# An antibody Fv against a helical face of NikR

The binder in this study, an antibody Fv, covered a mostly helical surface on the nickel-binding C-terminal domain of the bacterial transcription factor NikR. Acidic side chains shared this face with a few basic and nonpolar ones.

Target sequence: MTKTTILGVLLRKRTVTSPEFQAIISRHGCNIKTRIGIHNASNNVCSPDGVILLDVIGEETDIQALENDLRAVDGAEVQKMVFKFE

Starting Fv: VH: EVQLVESGGGLVQPGGSLRLSCATSGFTDNSNVMSWVRQAPGKGLVWIGEVFPSGKTVNYTPSLKDQFTISRDNAKNTLYLQMNSLRAEDTAVYYCTREELITGKRYVRAMAYWGQGTLVTVSS VL: DIQMTQSPSSLSASVGDRVTITCRASQDIRRFLNWYQQKPGKAPKLLIYYSDKLLSGVPSRFSGSGSGTDFTFTISSLQPEDIATYYCQQHLGVPATFGQGTKLEIK

The predicted pose of the binder on its target:
Amino acid sequence: MTKTTILGVLLRKRTVTSPEFQAIISRHGCNIKTRIGIHNASNNVCSPDGVILLDVIGEETDIQALENDLRAVDGAEVQKMVFKFE
Amino acid sequence: EVQLVESGGGLVQPGGSLRLSCATSGFTDNSNVMSWVRQAPGKGLVWIGEVFPSGKTVNYTPSLKDQFTISRDNAKNTLYLQMNSLRAEDTAVYYCTREELITGKRYVRAMAYWGQGTLVTVSS
Amino acid sequence: DIQMTQSPSSLSASVGDRVTITCRASQDIRRFLNWYQQKPGKAPKLLIYYSDKLLSGVPSRFSGSGSGTDFTFTISSLQPEDIATYYCQQHLGVPATFGQGTKLEIK
Repeated sequence: MTKTTILGVLLRKRTVTSPEFQAIISRHGCNIKTRIGIHNASNNVCSPDGVILLDVIGEETDIQALENDLRAVDGAEVQKMVFKFE
Repeated sequence: EVQLVESGGGLVQPGGSLRLSCATSGFTDNSNVMSWVRQAPGKGLVWIGEVFPSGKTVNYTPSLKDQFTISRDNAKNTLYLQMNSLRAEDTAVYYCTREELITGKRYVRAMAYWGQGTLVTVSS
Repeated sequence: DIQMTQSPSSLSASVGDRVTITCRASQDIRRFLNWYQQKPGKAPKLLIYYSDKLLSGVPSRFSGSGSGTDFTFTISSLQPEDIATYYCQQHLGVPATFGQGTKLEIK
């Protein structure tokens, strides 16, 4: 198997959503290889929204369970990218 | 119709081992987390641990981790609890549960389905 | 680990009384708290999820409230069939933890 799955998570109102996100990340820790935070800022303004990229690993059903939890966070938007190596 | 049925309980000597089973039926997929919870006679509920849909990832109550092993066999629709080095304080009714995620509005998880429990008695 | 403390440990009340049970978390769990009812000799049954949401089919006399660390479960008018032990449970953190239970009796 040669693929990389990335879950991109937009967290709106980070001060409200961060405890839920942290709980999910902790619970699914064995399925998360890398976490990268991207702060959304522009022209003298720091947005309360942020994007986090998760390089996820493991069985597809466990990755789906993580994705389902993330999509359930109020104010979260989730995008999934799958890159296959051949 | 959704059912969870535990089996394998009984009398066991201190230091012994026992494997409990939980047969599941009426569920259309294996995408949910399942858990074991125990209750000593006259006492409260204690969460033992949970196993993720694939069977590969398990989270435990830390104080119980070295004594218990949770597994699942999705081909047989069965959840297992392996119990080792049993002591009198492990005497309890053992329940299997299936968690539900209430999607669409917010992150909410709850143990919506419970079996009837199976009694384990650890006594000389 | 997140510790859950229920109060009181037991209580007696008359049919028709308003009953209140409290649950305190050792850290902020937002609203990720569930309430279960366990009748004698039976498995627990989910009544309330997300602090204040009633599961379909649960009588409206049951209610919940609270956020953060302090939570309340209320029966507005106690009925004979409500004899049970009630448990709160947090499901924000791992391990999921239960309160020690509140045994409700009718005088």

All structures and outcomes here are computed predictions, and none was measured at the bench. Binder residues are marked HC (heavy chain) or LC (light chain), and numbering is sequential along each chain. Each trial was built on and compared with the current lead, the best design up to that point.

## 1. HC R109D and LC R30F

HC R109D in CDR-H3 and LC R30F in CDR-L1 were predicted to weaken binding. HC R109 had formed a salt bridge with target D69, despite lying near the like charge of target R27. LC R30 had hydrogen-bonded to the backbone of target V16. The variant could not be placed reliably, but aspartate might repel target D69, and a phenylalanine side chain cannot donate that hydrogen bond.

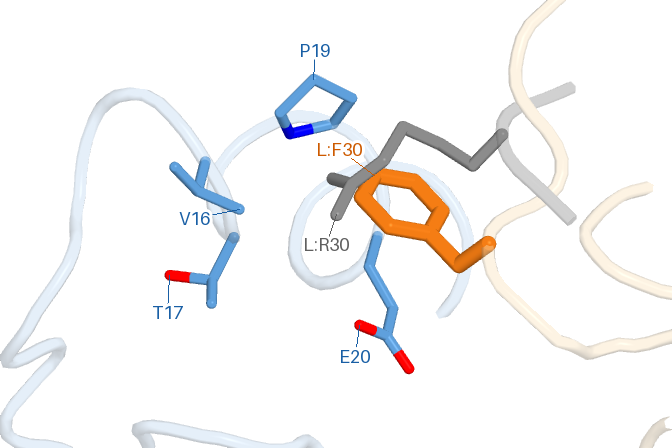
LC R30F near target V16, T17, P19 and E20, with the old side chain gray, the new one orange and target residues blue. These views use one predicted model apiece and draw its polar contacts as dashes; a bond that most other predictions lack is treated as absent in the text.

## 2. HC K56P and LC L92M

The pairing of HC K56P (CDR-H2) with LC L92M (CDR-L3) underperformed in silico. The lysine had rested against target E59, and the leucine against target E20 and A23. No dependable model of the new contacts emerged, though proline may have constrained the loop unfavorably.

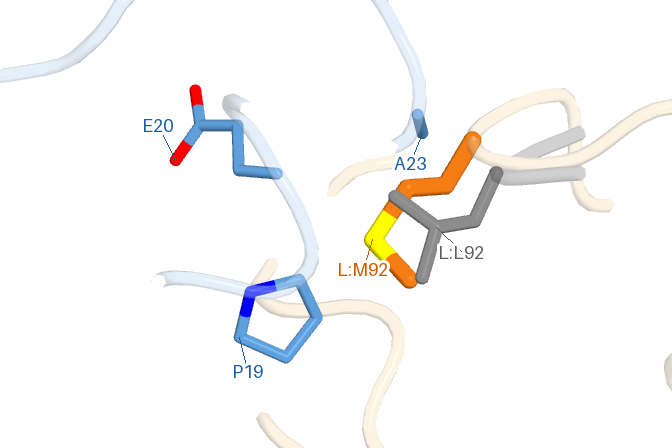
LC L92M beside target P19, E20 and A23.

## 3. HC S54A and HC K105N

For HC S54A in CDR-H2 and HC K105N in CDR-H3, the predicted effect was negative. The serine had touched target E59 and hydrogen-bonded to target D62 through both backbone and side chain, whereas the lysine had no steady partner. Loss of the serine hydroxyl is thus a plausible cause, although the variant's placement was uncertain.

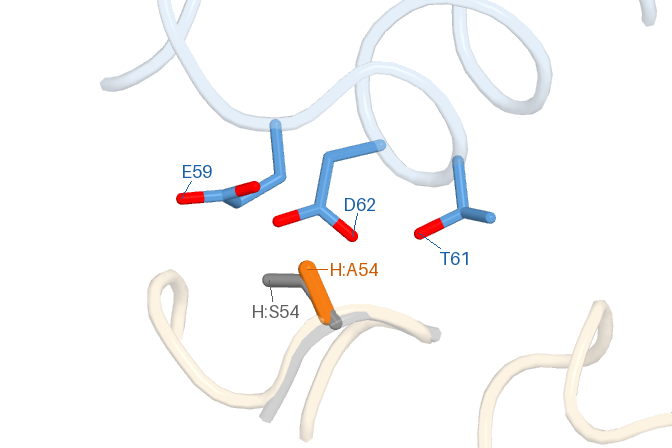
HC S54A with target E59, T61 and D62.

## 4. HC Y107E and HC R109K

Two CDR-H3 mutations, HC Y107E and HC R109K, were together predicted to be neutral and were not kept. The tyrosine had lain against target D69, while the glutamate only grazed target A72. The lysine touched target R27 and D69, retaining the like-charge approach to the first but losing the salt bridge to the second.

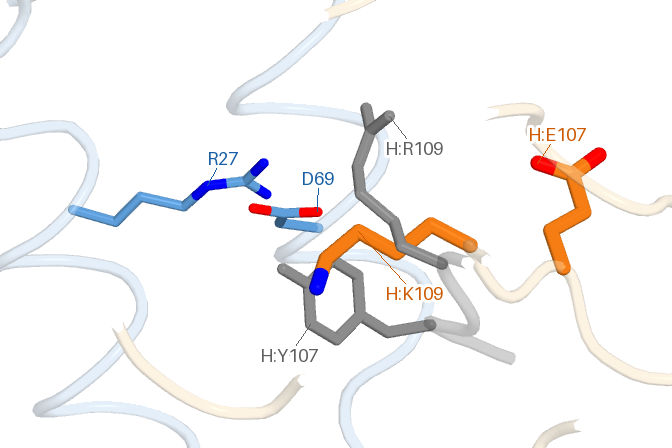
HC R109K and HC Y107E near target R27 and D69, with the old binder laid onto the new pose.

## 5. HC F52Y and HC E99M

HC F52Y (CDR-H2) with HC E99M (CDR-H3) was predicted to be strongly deleterious. The phenylalanine had nestled against target R27, H28 and D62, and the glutamate had formed a salt bridge with target R27. The new complex was unresolved. Methionine cannot balance an arginine's charge, and the added hydroxyl may also have fitted poorly.

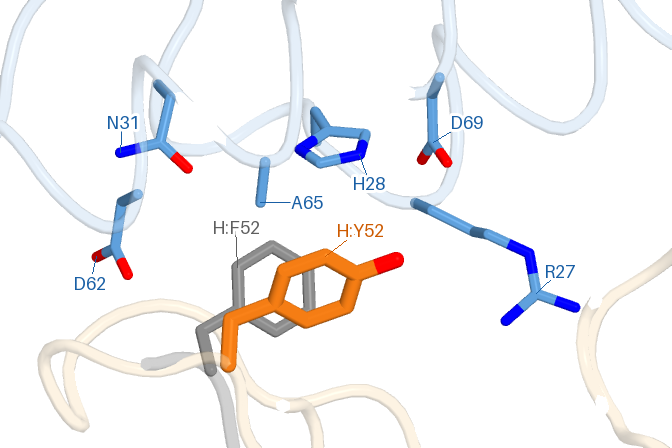
HC F52Y among target residues including R27, H28 and D62.

## 6. LC V94I and LC A96W

LC V94I and LC A96W, both in CDR-L3, were predicted to strengthen binding, and this variant became the current lead. Isoleucine preserved the valine's contact with target R27, while tryptophan reached the same residue from a position with no steady contact before. An indole ring suits the flat, cationic end of arginine, which may explain the gain, but neither mutation was tested alone.

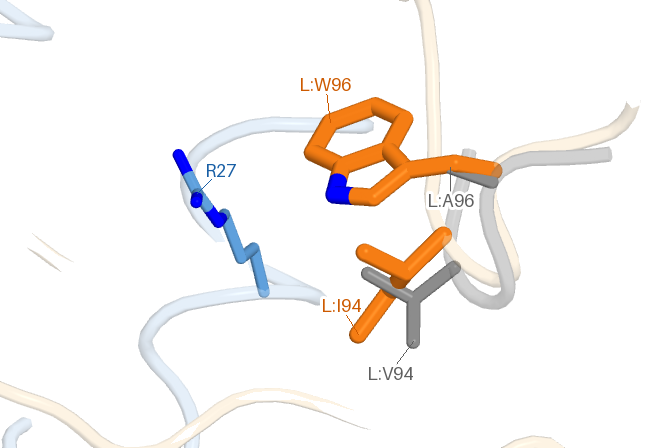
LC V94I and LC A96W beside target R27.

## 7. HC I102Y and HC T103V

With HC I102Y and HC T103V in CDR-H3, predicted binding was essentially unchanged, so the current lead stood. Neither original residue had engaged the target steadily, and only the new tyrosine brushed it, at N68. Elsewhere, HC Y107 lost contact with target I24 and a backbone hydrogen bond with target A72, and LC R30 parted from target P19.

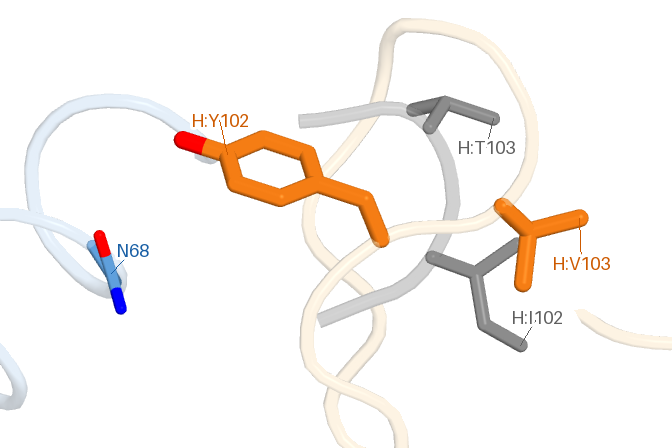
HC I102Y and HC T103V with target N68, the old binder superposed on the new pose.

## 8. HC F52A and HC E99R

The variant carrying HC F52A and HC E99R underperformed badly in silico. Alanine removed the ring that had met target R27, H28 and D62, and arginine reversed a charge that had paired with target R27. Lost packing and repulsion are reasonable inferences, though no trustworthy structure was available to show them.

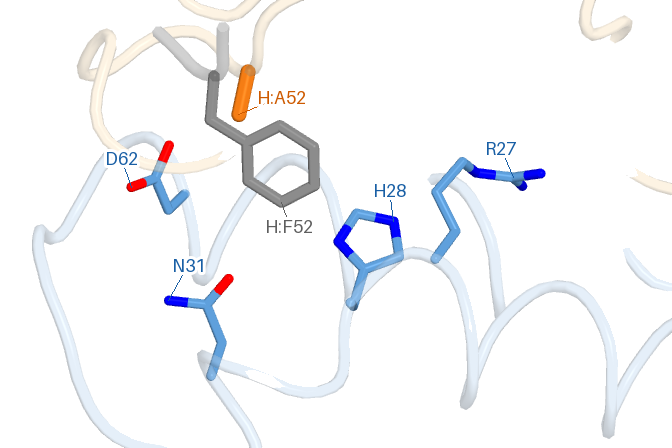
HC F52A with target R27, H28, N31 and D62.

## 9. HC E50L and HC R109M

HC E50L in CDR-H2, combined with HC R109M, was predicted to weaken binding greatly. The original residues had made salt bridges with target R27 and D69, respectively. Although the variant found no clear pose, its nonpolar replacements could supply neither bridge and probably left those charges less well compensated.

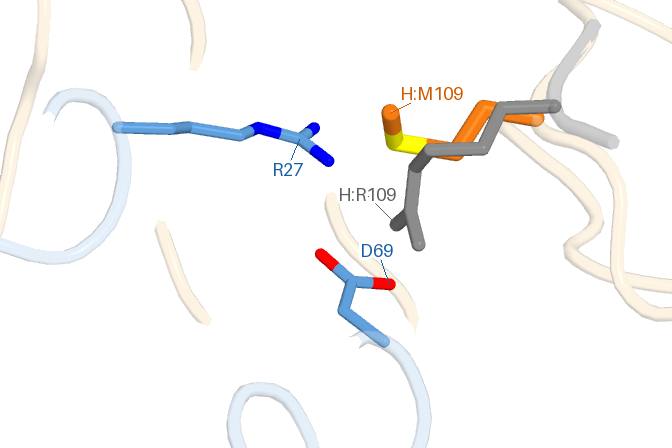
HC R109M near target R27 and D69, with the variant laid onto the earlier design's pose.

## 10. HC V58A and HC M111L

The predicted effect of HC V58A (CDR-H2) and HC M111L (CDR-H3) was positive, and both were carried forward. Neither position touched the target steadily before or after, so the contacts do not explain the result. An indirect effect on loop shape is possible.

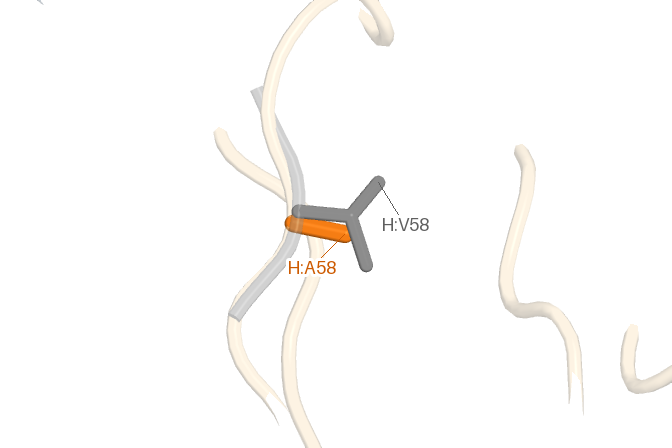
HC V58A, with no target residue close enough to be drawn.

## 11. HC F52I and HC P53D

The adjacent CDR-H2 mutations HC F52I and HC P53D had a strongly negative predicted effect. The phenylalanine had covered target R27, H28 and D62, and the proline had met target T61 and A65. The new contacts could not be assigned. Losing both rings may have reshaped the loop, while aspartate added negative charge near an already acidic patch.

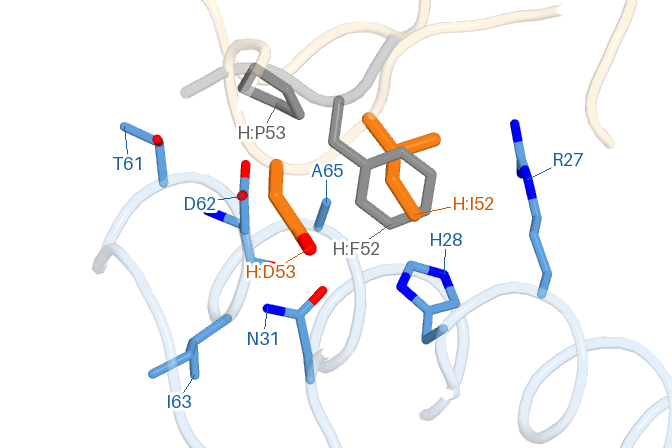
HC F52I and HC P53D near target R27, H28, T61, D62 and A65, with the variant superposed on the earlier design's pose.

## 12. HC V33W and HC R106Y

HC V33W in CDR-H1 and HC R106Y in CDR-H3 were predicted to be beneficial and entered the current lead. Where valine had scarcely reached target R27, tryptophan lay against target R27, H28 and A65. The tyrosine kept a backbone hydrogen bond with target A72 but gave up the arginine's salt bridge with target D74.

HC S31 also gained contact with target Q64, while HC F52 and HC N59 lost theirs with target R27. Broader coverage by the indole may have outweighed the losses, though its contribution was not isolated.

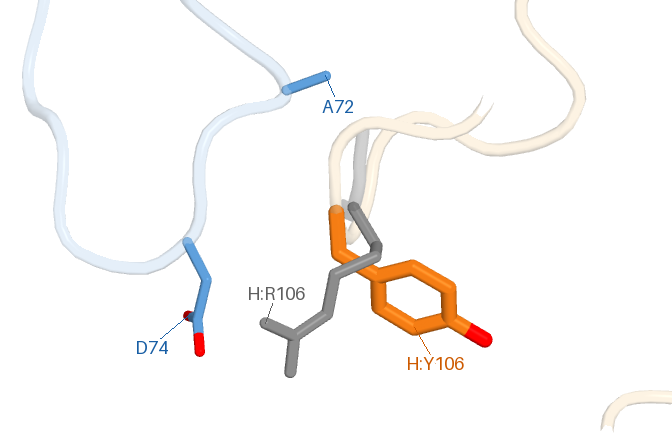
HC R106Y beside target A72 and D74.

## 13. HC L101D and LC R30Y

Introducing HC L101D (CDR-H3) and LC R30Y was predicted to weaken binding sharply. The leucine had leaned on target N68 and A72, but aspartate held no steady contact. The tyrosine simply maintained the arginine's contact with target P19.

Several other contacts shifted: HC K105 gained a salt bridge with target D74, for example, while HC Y107 lost its backbone hydrogen bond with target A72. The likelier cause of the decline was the exchange of a nonpolar contact for a carboxylate near target D69.

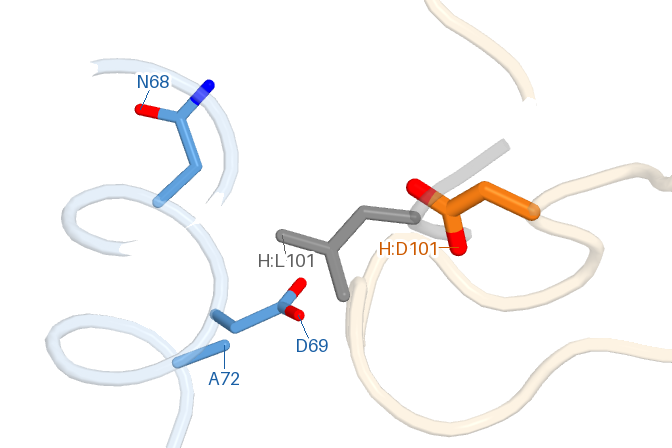
HC L101D with target N68, D69 and A72.

## 14. HC F52L and LC I94V

HC F52L, paired with the reversion LC I94V, underperformed the current lead in silico. Leucine still met target D62, and valine touched target R27 as lightly as isoleucine had. However, HC W33 lost contact with target A65, hinting that the phenylalanine may have helped to position the tryptophan.

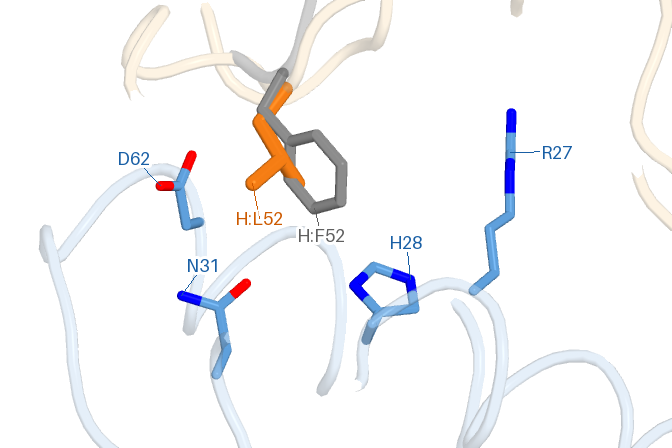
HC F52L near target R27, H28, N31 and D62.

## 15. HC K105V and HC R109Y

HC K105V and HC R109Y were predicted to be neutral, and neither was retained. Valine lost the lysine's glancing contacts with target A72 and D74. Tyrosine lay against target R27 and D69, replacing the salt bridge to the latter with a hydrogen bond. Relief of charge repulsion may have offset that exchange, although contacts elsewhere were also gained and lost.

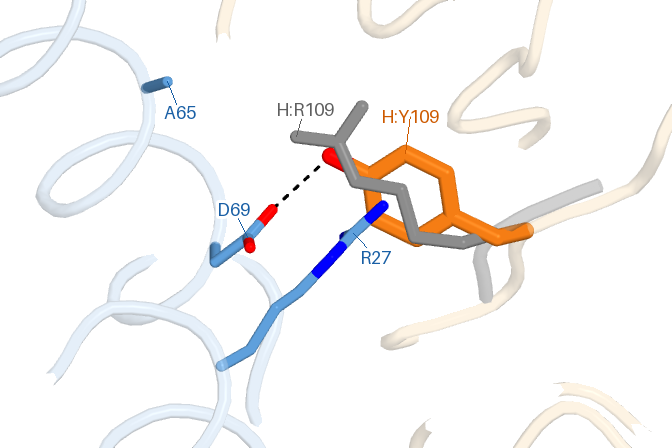
HC R109Y with target R27, A65 and D69.

## 16. HC S31N and HC R109K

HC S31N (CDR-H1) with HC R109K was predicted to be deleterious. Asparagine kept the contact with target Q64 and added a hydrogen bond to target T61. Lysine preserved both the salt bridge with target D69 and the closeness to target R27. These contacts do not account for the decline.

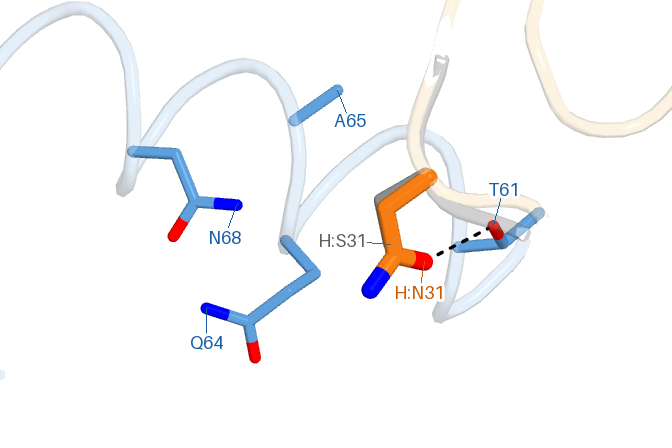
HC S31N beside target T61, Q64, A65 and N68.

## The resulting design

The best design was that of trial 12, carrying HC V33W, HC V58A, HC R106Y, HC M111L, LC V94I and LC A96W. It far outperformed the starting Fv in silico, and its interface was predicted with moderate confidence.

Final Fv: VH: EVQLVESGGGLVQPGGSLRLSCATSGFTDNSNWMSWVRQAPGKGLVWIGEVFPSGKTANYTPSLKDQFTISRDNAKNTLYLQMNSLRAEDTAVYYCTREELITGKYYVRALAYWGQGTLVTVSS VL: DIQMTQSPSSLSASVGDRVTITCRASQDIRRFLNWYQQKPGKAPKLLIYYSDKLLSGVPSRFSGSGSGTDFTFTISSLQPEDIATYYCQQHLGIPWTFGQGTKLEIK

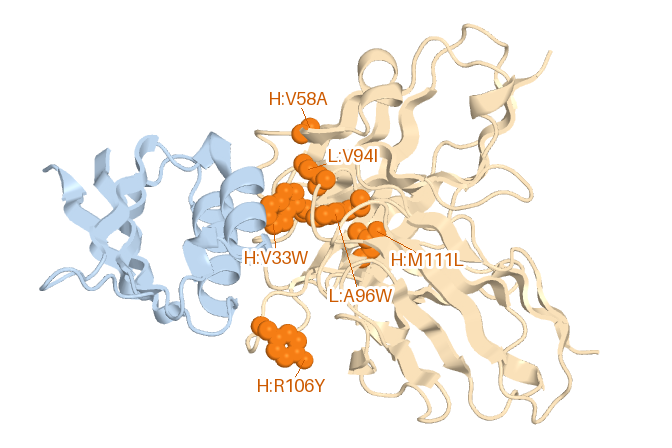
The whole final complex, with the target pale blue, the binder pale orange and side chains that differ from the start as orange spheres.

## What this target asks of a binder

The predictions favored surrounding target R27 with acids at HC 50 and HC 99 and broad aromatic faces at HC 33 and LC 96. Near target T61 and D62, they favored phenylalanine at HC 52, proline at HC 53 and a hydrogen-bonding serine at HC 54. Around target N68 and A72, the preferred design offered nonpolar leucine at HC 101 and backbone hydrogen bonds from HC 106 and HC 107. HC 109 paired with target D69 as arginine, with hydrogen-bonding tyrosine a tolerated alternative.

The predictions argued against removing or reversing either acid, placing aspartate at HC 53, HC 101 or HC 109, and replacing HC F52, where every substitution tried accompanied a decline. Because the mutations came in pairs, these preferences for individual positions remain inferences.